Student: The target is Mini-ribonuclease 3 from Alicyclobacillaceae: MKNWTVSELSPLVLAYLGDAVWELYARNHVLTRGIRRPSELHRAATAYVSAAAQAKLAAELWESLNDEEQAIMRRGRNAKSGHVRRNADVLDYRHSTGFEALIGYLYGNGSHERLEQVCQMALERVDKWKGQE

The starting minibinder is: GKAEKRYYDNKKNRRLDALDDLADTAEAKGNKKLAKRIKALIKEVEKSDPSDAKAVARHHAEIIEFIEEVKASQ

Structure prediction before any mutation:
Amino acid sequence: MKNWTVSELSPLVLAYLGDAVWELYARNHVLTRGIRRPSELHRAATAYVSAAAQAKLAAELWESLNDEEQAIMRRGRNAKSGHVRRNADVLDYRHSTGFEALIGYLYGNGSHERLEQVCQMALERVDKWKGQE
Amino acid sequence: GKAEKRYYDNKKNRRLDALDDLADTAEAKGNKKLAKRIKALIKEVEKSDPSDAKAVARHHAEIIEFIEEVKASQ
């Protein structure tokens, strides 16, 4: 990862990388809750990694982000996609691209402490939504 | 269910969006052979079942290689 300069990567490639990083955080989080069966891990992680969850996270985390982080998330949200998405809310997908671009940026940039902070805030937000249901 | 299908469809779109961007970047750098190879993978991903774990793993490996090749292009 450190072989890639984040300024050379588009928001779409950053979101692709961030998708994997965020999935890892979500699955690790679910494991710490005692869920161990593979099928249950996937299902439990979906609450964190769905496009709808990520879109809501993008909105709720916005005020906790600095200017550079907000710019990255905005660029990911506004990045053009040439593909027709099946069964997905276009707005949720675009906002999720922004969230994942931010995660990919922090990871590829080597900002590991900040990445941890942002991911922990995000995980806690989703946990609170589940408690309010 | 529909939520699970949407999850896999969105993951497939994430791969396709990244590949589209990589192909465009390769074209912009003048590497038309690389762009053509990336476009061939786009077609394979479009036809694939996004819940097929073996195919998905192969596609990820190819995307990671393309990221490095596009970065090294020119």

All structures and binding outcomes here are computed predictions, and none has been measured.

What happens with the binder change A18D?

Tutor: The design is predicted to bind far worse. In the starting baseline, A18 on the binder's first helix rests against target Y16, and with aspartate no reliable bound arrangement emerges. The likely trouble is a larger, charged group in a snug space where it would have to give up its water.

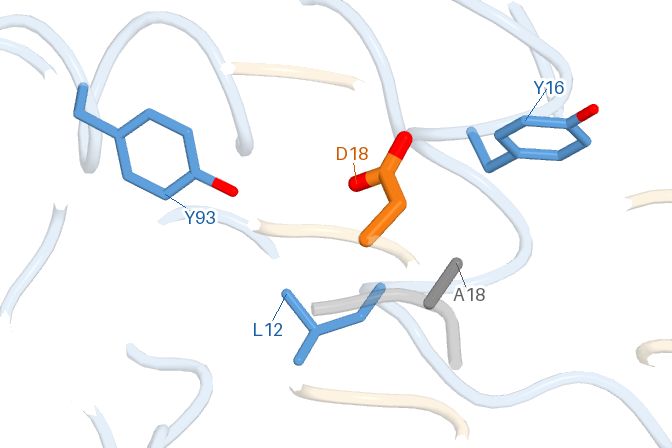
Binder change A18D, with the old side chain in gray, the new one in orange, and target L12, Y16 and Y93 in blue. Dashes in these pictures mark polar contacts in a single prediction; only those that persist from model to model count as bonds in the text.

Student: What about Y8F, on the same helix?

Tutor: Predicted binding is about the same, so the baseline stays. Binder Y8 hydrogen-bonds to target H42, while phenylalanine, lacking the hydroxyl, makes no lasting contact. That bond appears to contribute little.

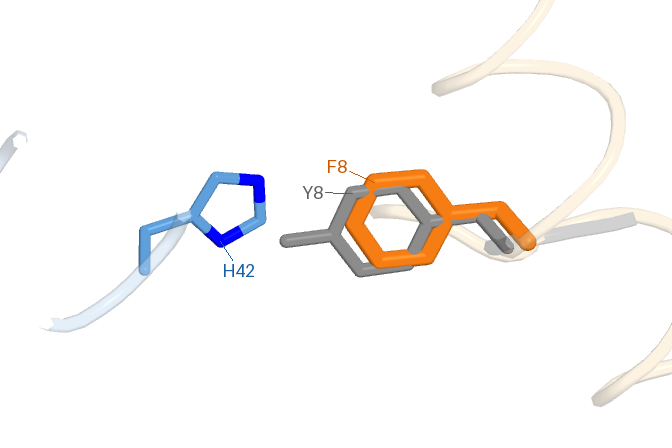
Binder change Y8F beside target H42.

Student: How does the design with L22T fare?

Tutor: It is level with the baseline by the score and is not kept. L22, farther along the binder's first helix, lies against target V13, which the shorter, more polar threonine only grazes. Close hydrophobic contact seems optional here.

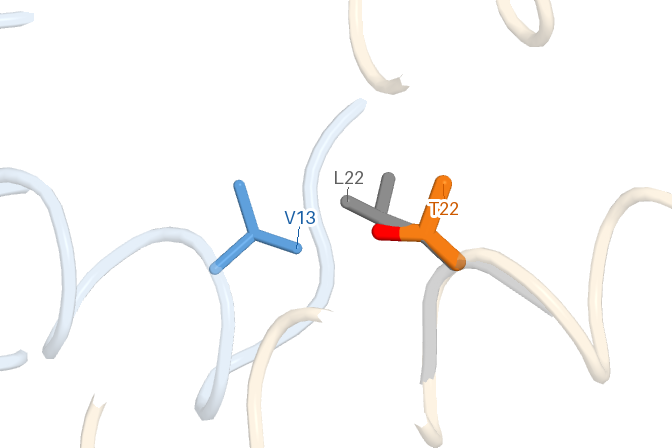
Binder change L22T with target V13.

Student: And R14W?

Tutor: This design is expected to be a much weaker binder. From the first helix, binder R14 lies against target A15, Y16, Y93 and T97. It also hydrogen-bonds to the target's Y93, S96 and T97, has a backbone hydrogen bond with Y93, and forms a salt bridge with E100. Tryptophan leaves the binder without a dependable placement, probably because a rigid, neutral ring cannot replace arginine's charge and multiple hydrogen-bond donors.

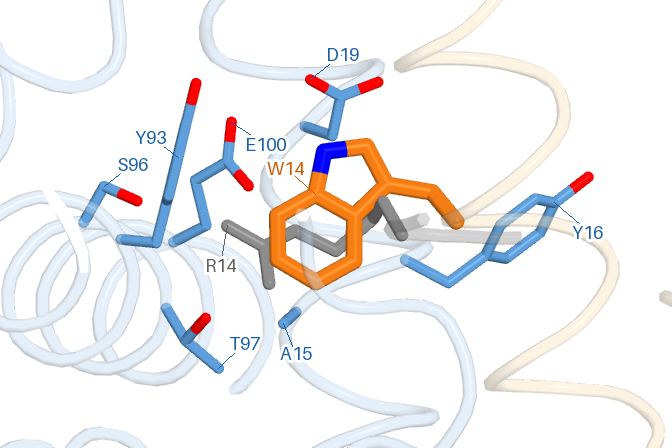
Binder change R14W among target A15, Y16, D19, Y93, S96, T97 and E100.

Student: What does N10L do?

Tutor: The modelled interface holds about steady, and the baseline stands. Either side chain at this first-helix position leans on target Y93. Elsewhere, binder N13 and R14 lose their backbone hydrogen bonds with that tyrosine, and binder I67 loses touch with target Y16, at no evident net cost.

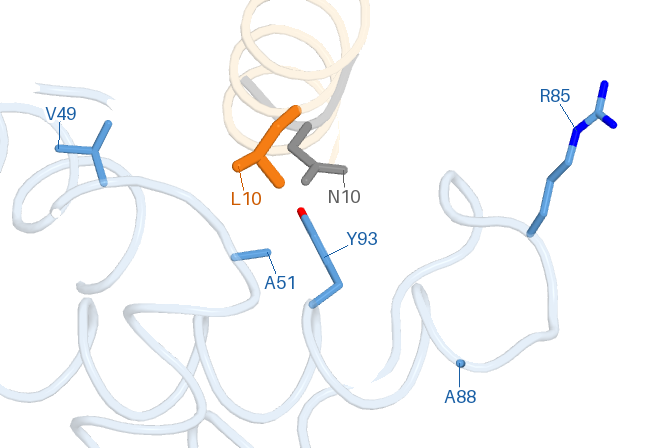
Binder change N10L near target V49, A51, R85, A88 and Y93.

Student: Returning to binder position 18, what comes of A18M?

Tutor: The modelled interface deteriorates sharply. Methionine reaches target V13 as well as Y16, and binder D17 gains a hydrogen bond to the backbone of target G82. However, binder L22 comes away from target V13, and binder I67 from target Y16. Since both a charged and a hydrophobic replacement fare badly, I infer that space here is limited to something small.

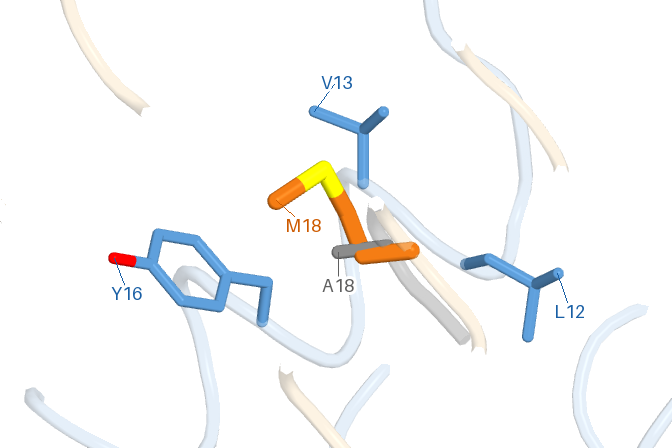
Binder change A18M with target L12, V13 and Y16.

Student: What is the effect of K71P, near the end of the third helix?

Tutor: It is predicted to boost binding, and this design becomes the baseline. Binder K71 touches target W4 and hydrogen-bonds to the backbone of target N3, whereas proline sits against target E8. Proline often disrupts helices, but so near the chain's end that may cost little, and its compact ring may fit this edge of the site. The contacts alone do not establish the reason.

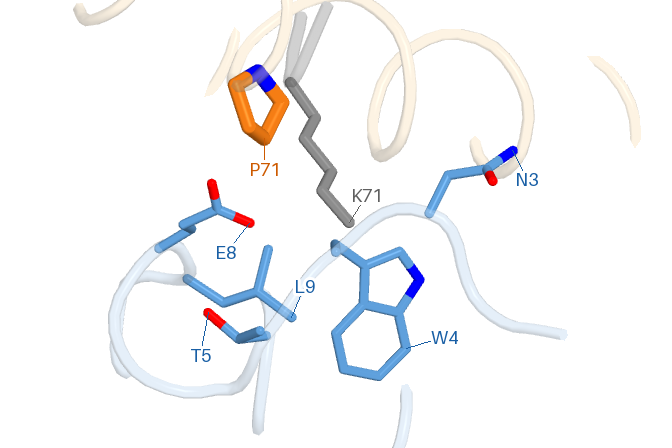
Binder change K71P alongside target N3, W4, T5, E8 and L9.

Student: On that baseline, how does R14K compare?

Tutor: It is predicted to bind worse, so arginine stays. Lysine preserves the salt bridge to target E100 and the backbone hydrogen bond with target Y93, and it touches target D19. Gone are the side-chain hydrogen bonds to the target's Y93, S96 and T97, and the packing against its A15, Y16 and T97. Positive charge apparently does only part of the job, with arginine's broad guanidinium group supplying the rest.

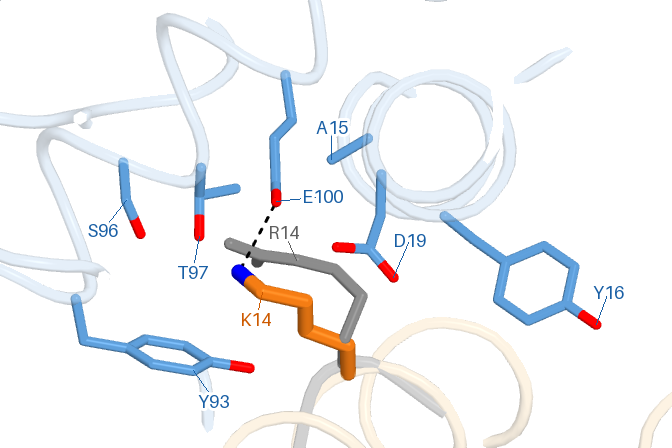
Binder change R14K surrounded by target A15, Y16, D19, Y93, S96, T97 and E100.

Student: Where does I67E leave the design?

Tutor: Far inferior by the score. Binder I67, on the third helix, covers a hydrophobic patch formed by target W4, V13 and Y16. With glutamate, no convincing complex is predicted. Burying a carboxylate against those largely nonpolar side chains is probably too costly.

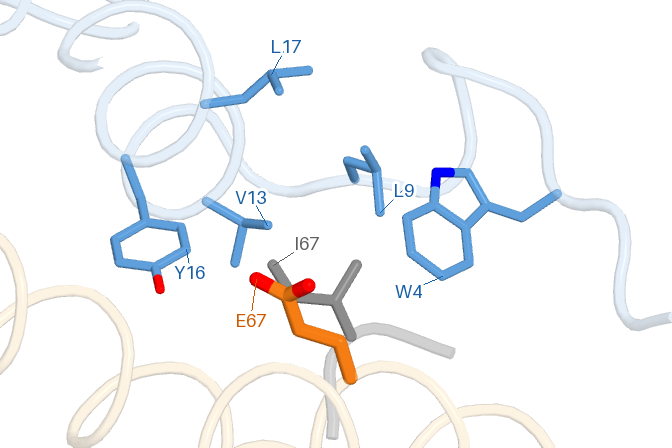
Binder change I67E facing target W4, L9, V13, Y16 and L17.

Student: Back on the first helix, what about Y7S?

Tutor: Expected binding hardly moves, and the baseline keeps its tyrosine. Binder Y7 hydrogen-bonds to target E23 and rests on target H42 and V49. Serine holds no consistent contact, and binder K11 also stops packing against target D19. The contacts do not explain why these losses are tolerated, but a well-connected residue can evidently be dispensable.

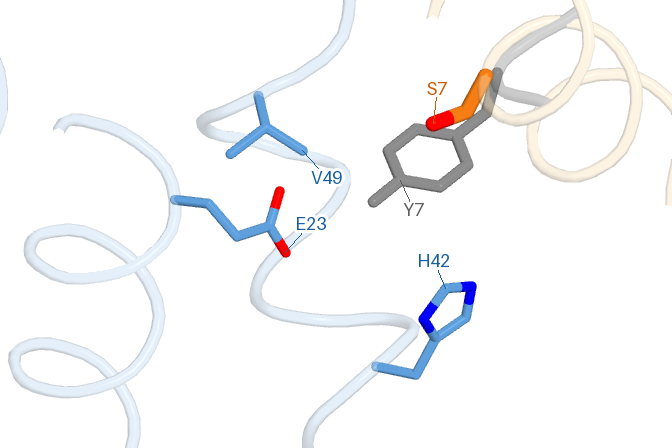
Binder change Y7S near target E23, H42 and V49.

Student: And K11Y, one turn along?

Tutor: That change is predicted to diminish binding. Binder K11 lies against target D19 and forms salt bridges with both it and target E23. Tyrosine merely brushes the aspartate and has no positive charge to offer, which suggests that this acidic pair favors a cationic partner.

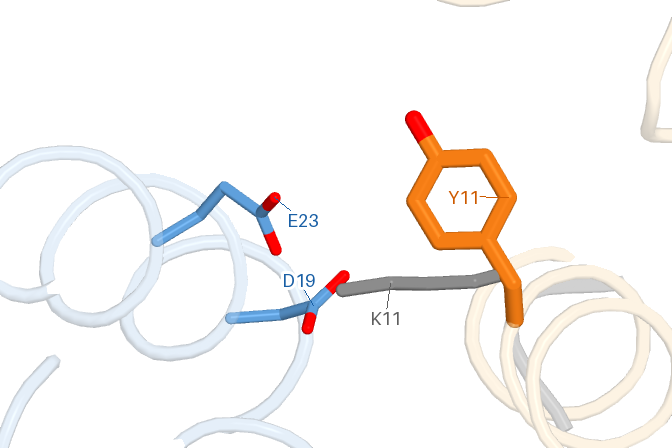
Binder change K11Y opposite target D19 and E23.

Student: How does E27D turn out?

Tutor: Predicted binding is essentially unchanged, and the change is not carried forward. Neither glutamate nor aspartate at this first-helix position stays in contact with the target, so shortening the side chain presumably has little to disturb.

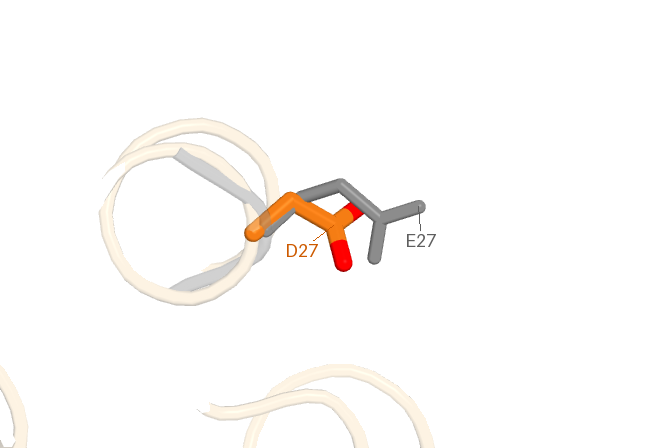
Binder change E27D, with no target residue close enough to be drawn.

Student: What happens with I63F, on the third helix?

Tutor: A much weaker binder is expected. Binder I63 sits against target Y16, and so does phenylalanine, but binder I67 then loses its own contact with that tyrosine. The larger ring may crowd the cluster. The lost contact is unlikely to be the whole explanation, because it also disappears with N10L, where predicted binding holds.

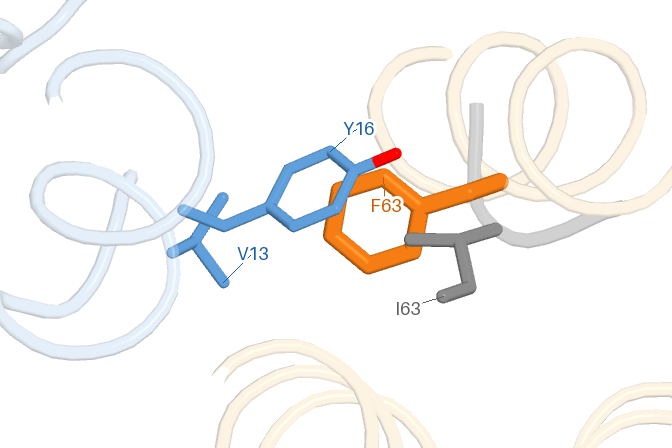
Binder change I63F beside target V13 and Y16.

Student: What does the prediction say for D17H?

Tutor: The modelled interface deteriorates greatly. Binder D17, on the first helix, nestles against target L12 and S81 and hydrogen-bonds to target S81 and Y93. Histidine retains the packing and the Y93 bond, but trades the S81 bond for one to the backbone of target H83. Binder D20 and E46 gain hydrogen bonds to target S81 and H83, respectively, while binder N13 loses contact with target H83. These gains do not compensate, perhaps because a compact carboxylate is especially suited to accepting bonds from serine and tyrosine together.

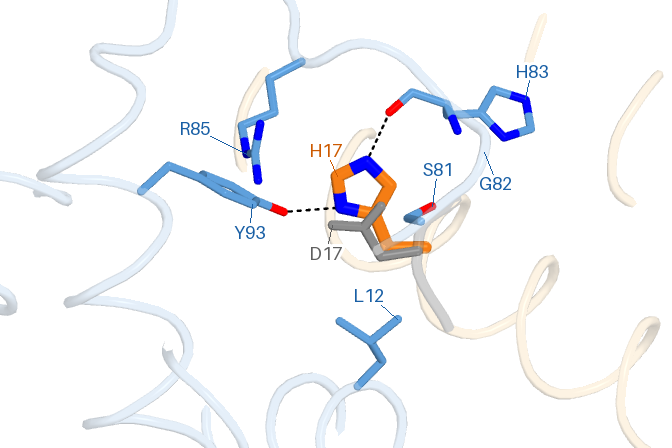
Binder change D17H among target L12, S81, G82, H83, R85 and Y93.

Student: How about H60N, on the third helix?

Tutor: This design is predicted to bind better and becomes the baseline, with K71P retained. Binder H60 both hydrogen-bonds to target Y16 and presses against it. Asparagine keeps just the hydrogen bond. A smaller polar group may satisfy the tyrosine while leaving it more room.

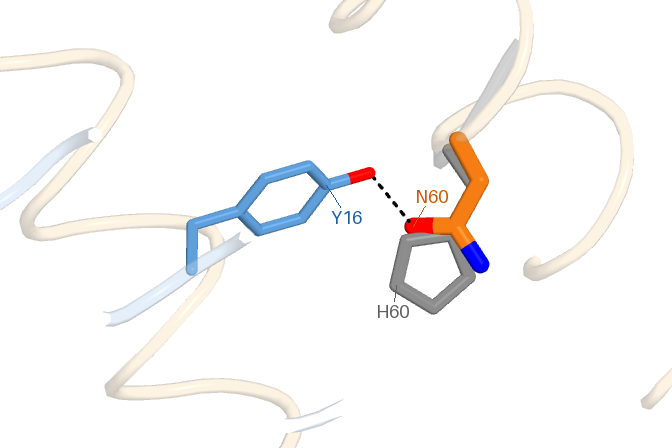
Binder change H60N next to target Y16.

Student: What follows from E62K, nearby?

Tutor: It roughly ties with the baseline by the score, so glutamate stays. Neither side chain engages the target consistently, which probably explains why even a reversal of charge goes unnoticed.

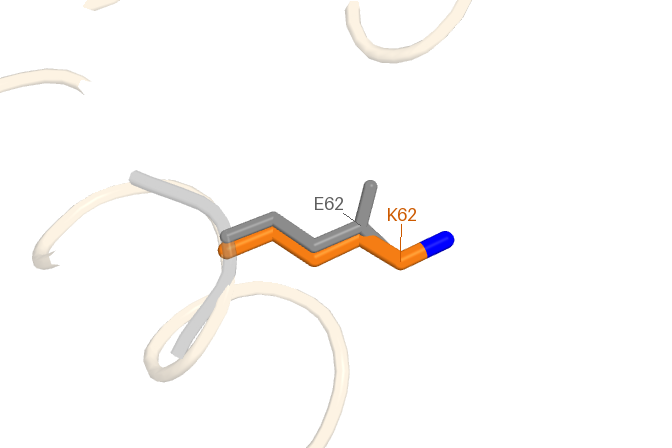
Binder change E62K, with no target residue near enough to show.

Student: And D21S, on the first helix?

Tutor: The modelled interface improves, so D21S joins K71P and H60N in the baseline. Binder D21 hydrogen-bonds to target S10. Serine maintains that bond and also settles against target L12. Aspartate touches that leucine in the starting design too, so the benefit may come less from the contact than from having a small, uncharged group beside a hydrophobic residue.

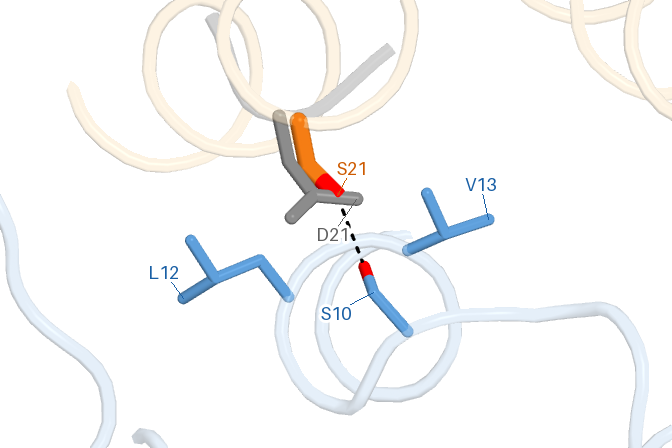
Binder change D21S with target S10, L12 and V13.

Student: What does E46M do, on the second helix?

Tutor: It leaves predicted binding much as it is and is not adopted. Binder E46 only skims target H83, and methionine finds no regular partner, so this position looks peripheral.

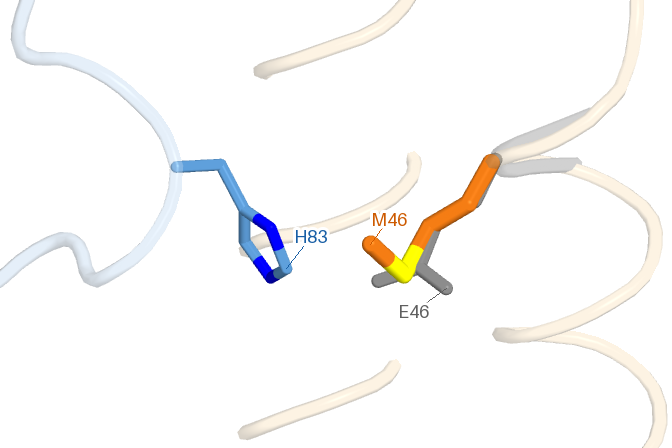
Binder change E46M near target H83.

Student: Which design is best overall?

Tutor: The one combining D21S, H60N and K71P. It is expected to be a far stronger binder than the start, and its interface is modelled with confidence. Its sequence is: GKAEKRYYDNKKNRRLDALDSLADTAEAKGNKKLAKRIKALIKEVEKSDPSDAKAVARHNAEIIEFIEEVPASQ

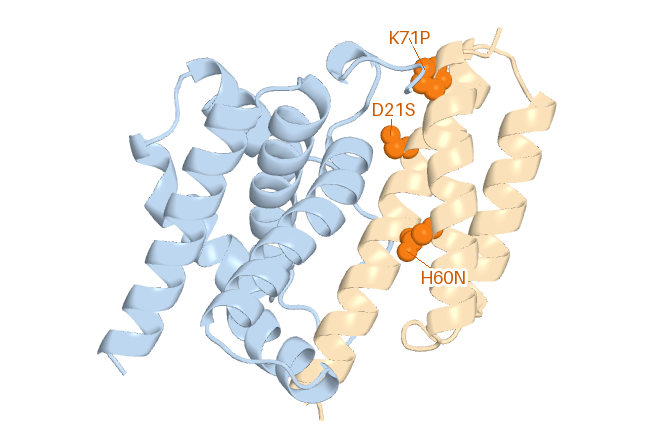
The whole final complex, with the target in pale blue, the binder in pale orange, and the side chains that differ from the start as orange spheres.

Student: So what does this target want from a binder?

Tutor: The predictions favor a polar network on the binder's first helix. Arginine at 14 reaches target Y93, S96, T97 and E100, aspartate at 17 links target S81 and Y93, and lysine at 11 pairs with target D19 and E23.

Around target Y16, they favor a closely fitted hydrophobic group of binder residues: alanine at 18 and isoleucines at 63 and 67, the latter also covering target W4 and V13. Small, neutral hydrogen-bonding side chains suit its borders, with serine at binder position 21 and asparagine at 60, and proline is preferred to lysine at 71.

Binder positions 7, 8, 10, 22, 27, 46 and 62 each tolerate the one change tried. The predictions argue against extra bulk at binder positions 18 and 63, negative charge at 18 and 67, histidine at 17, tyrosine in place of the lysine at 11, and replacing the arginine at 14, even with lysine.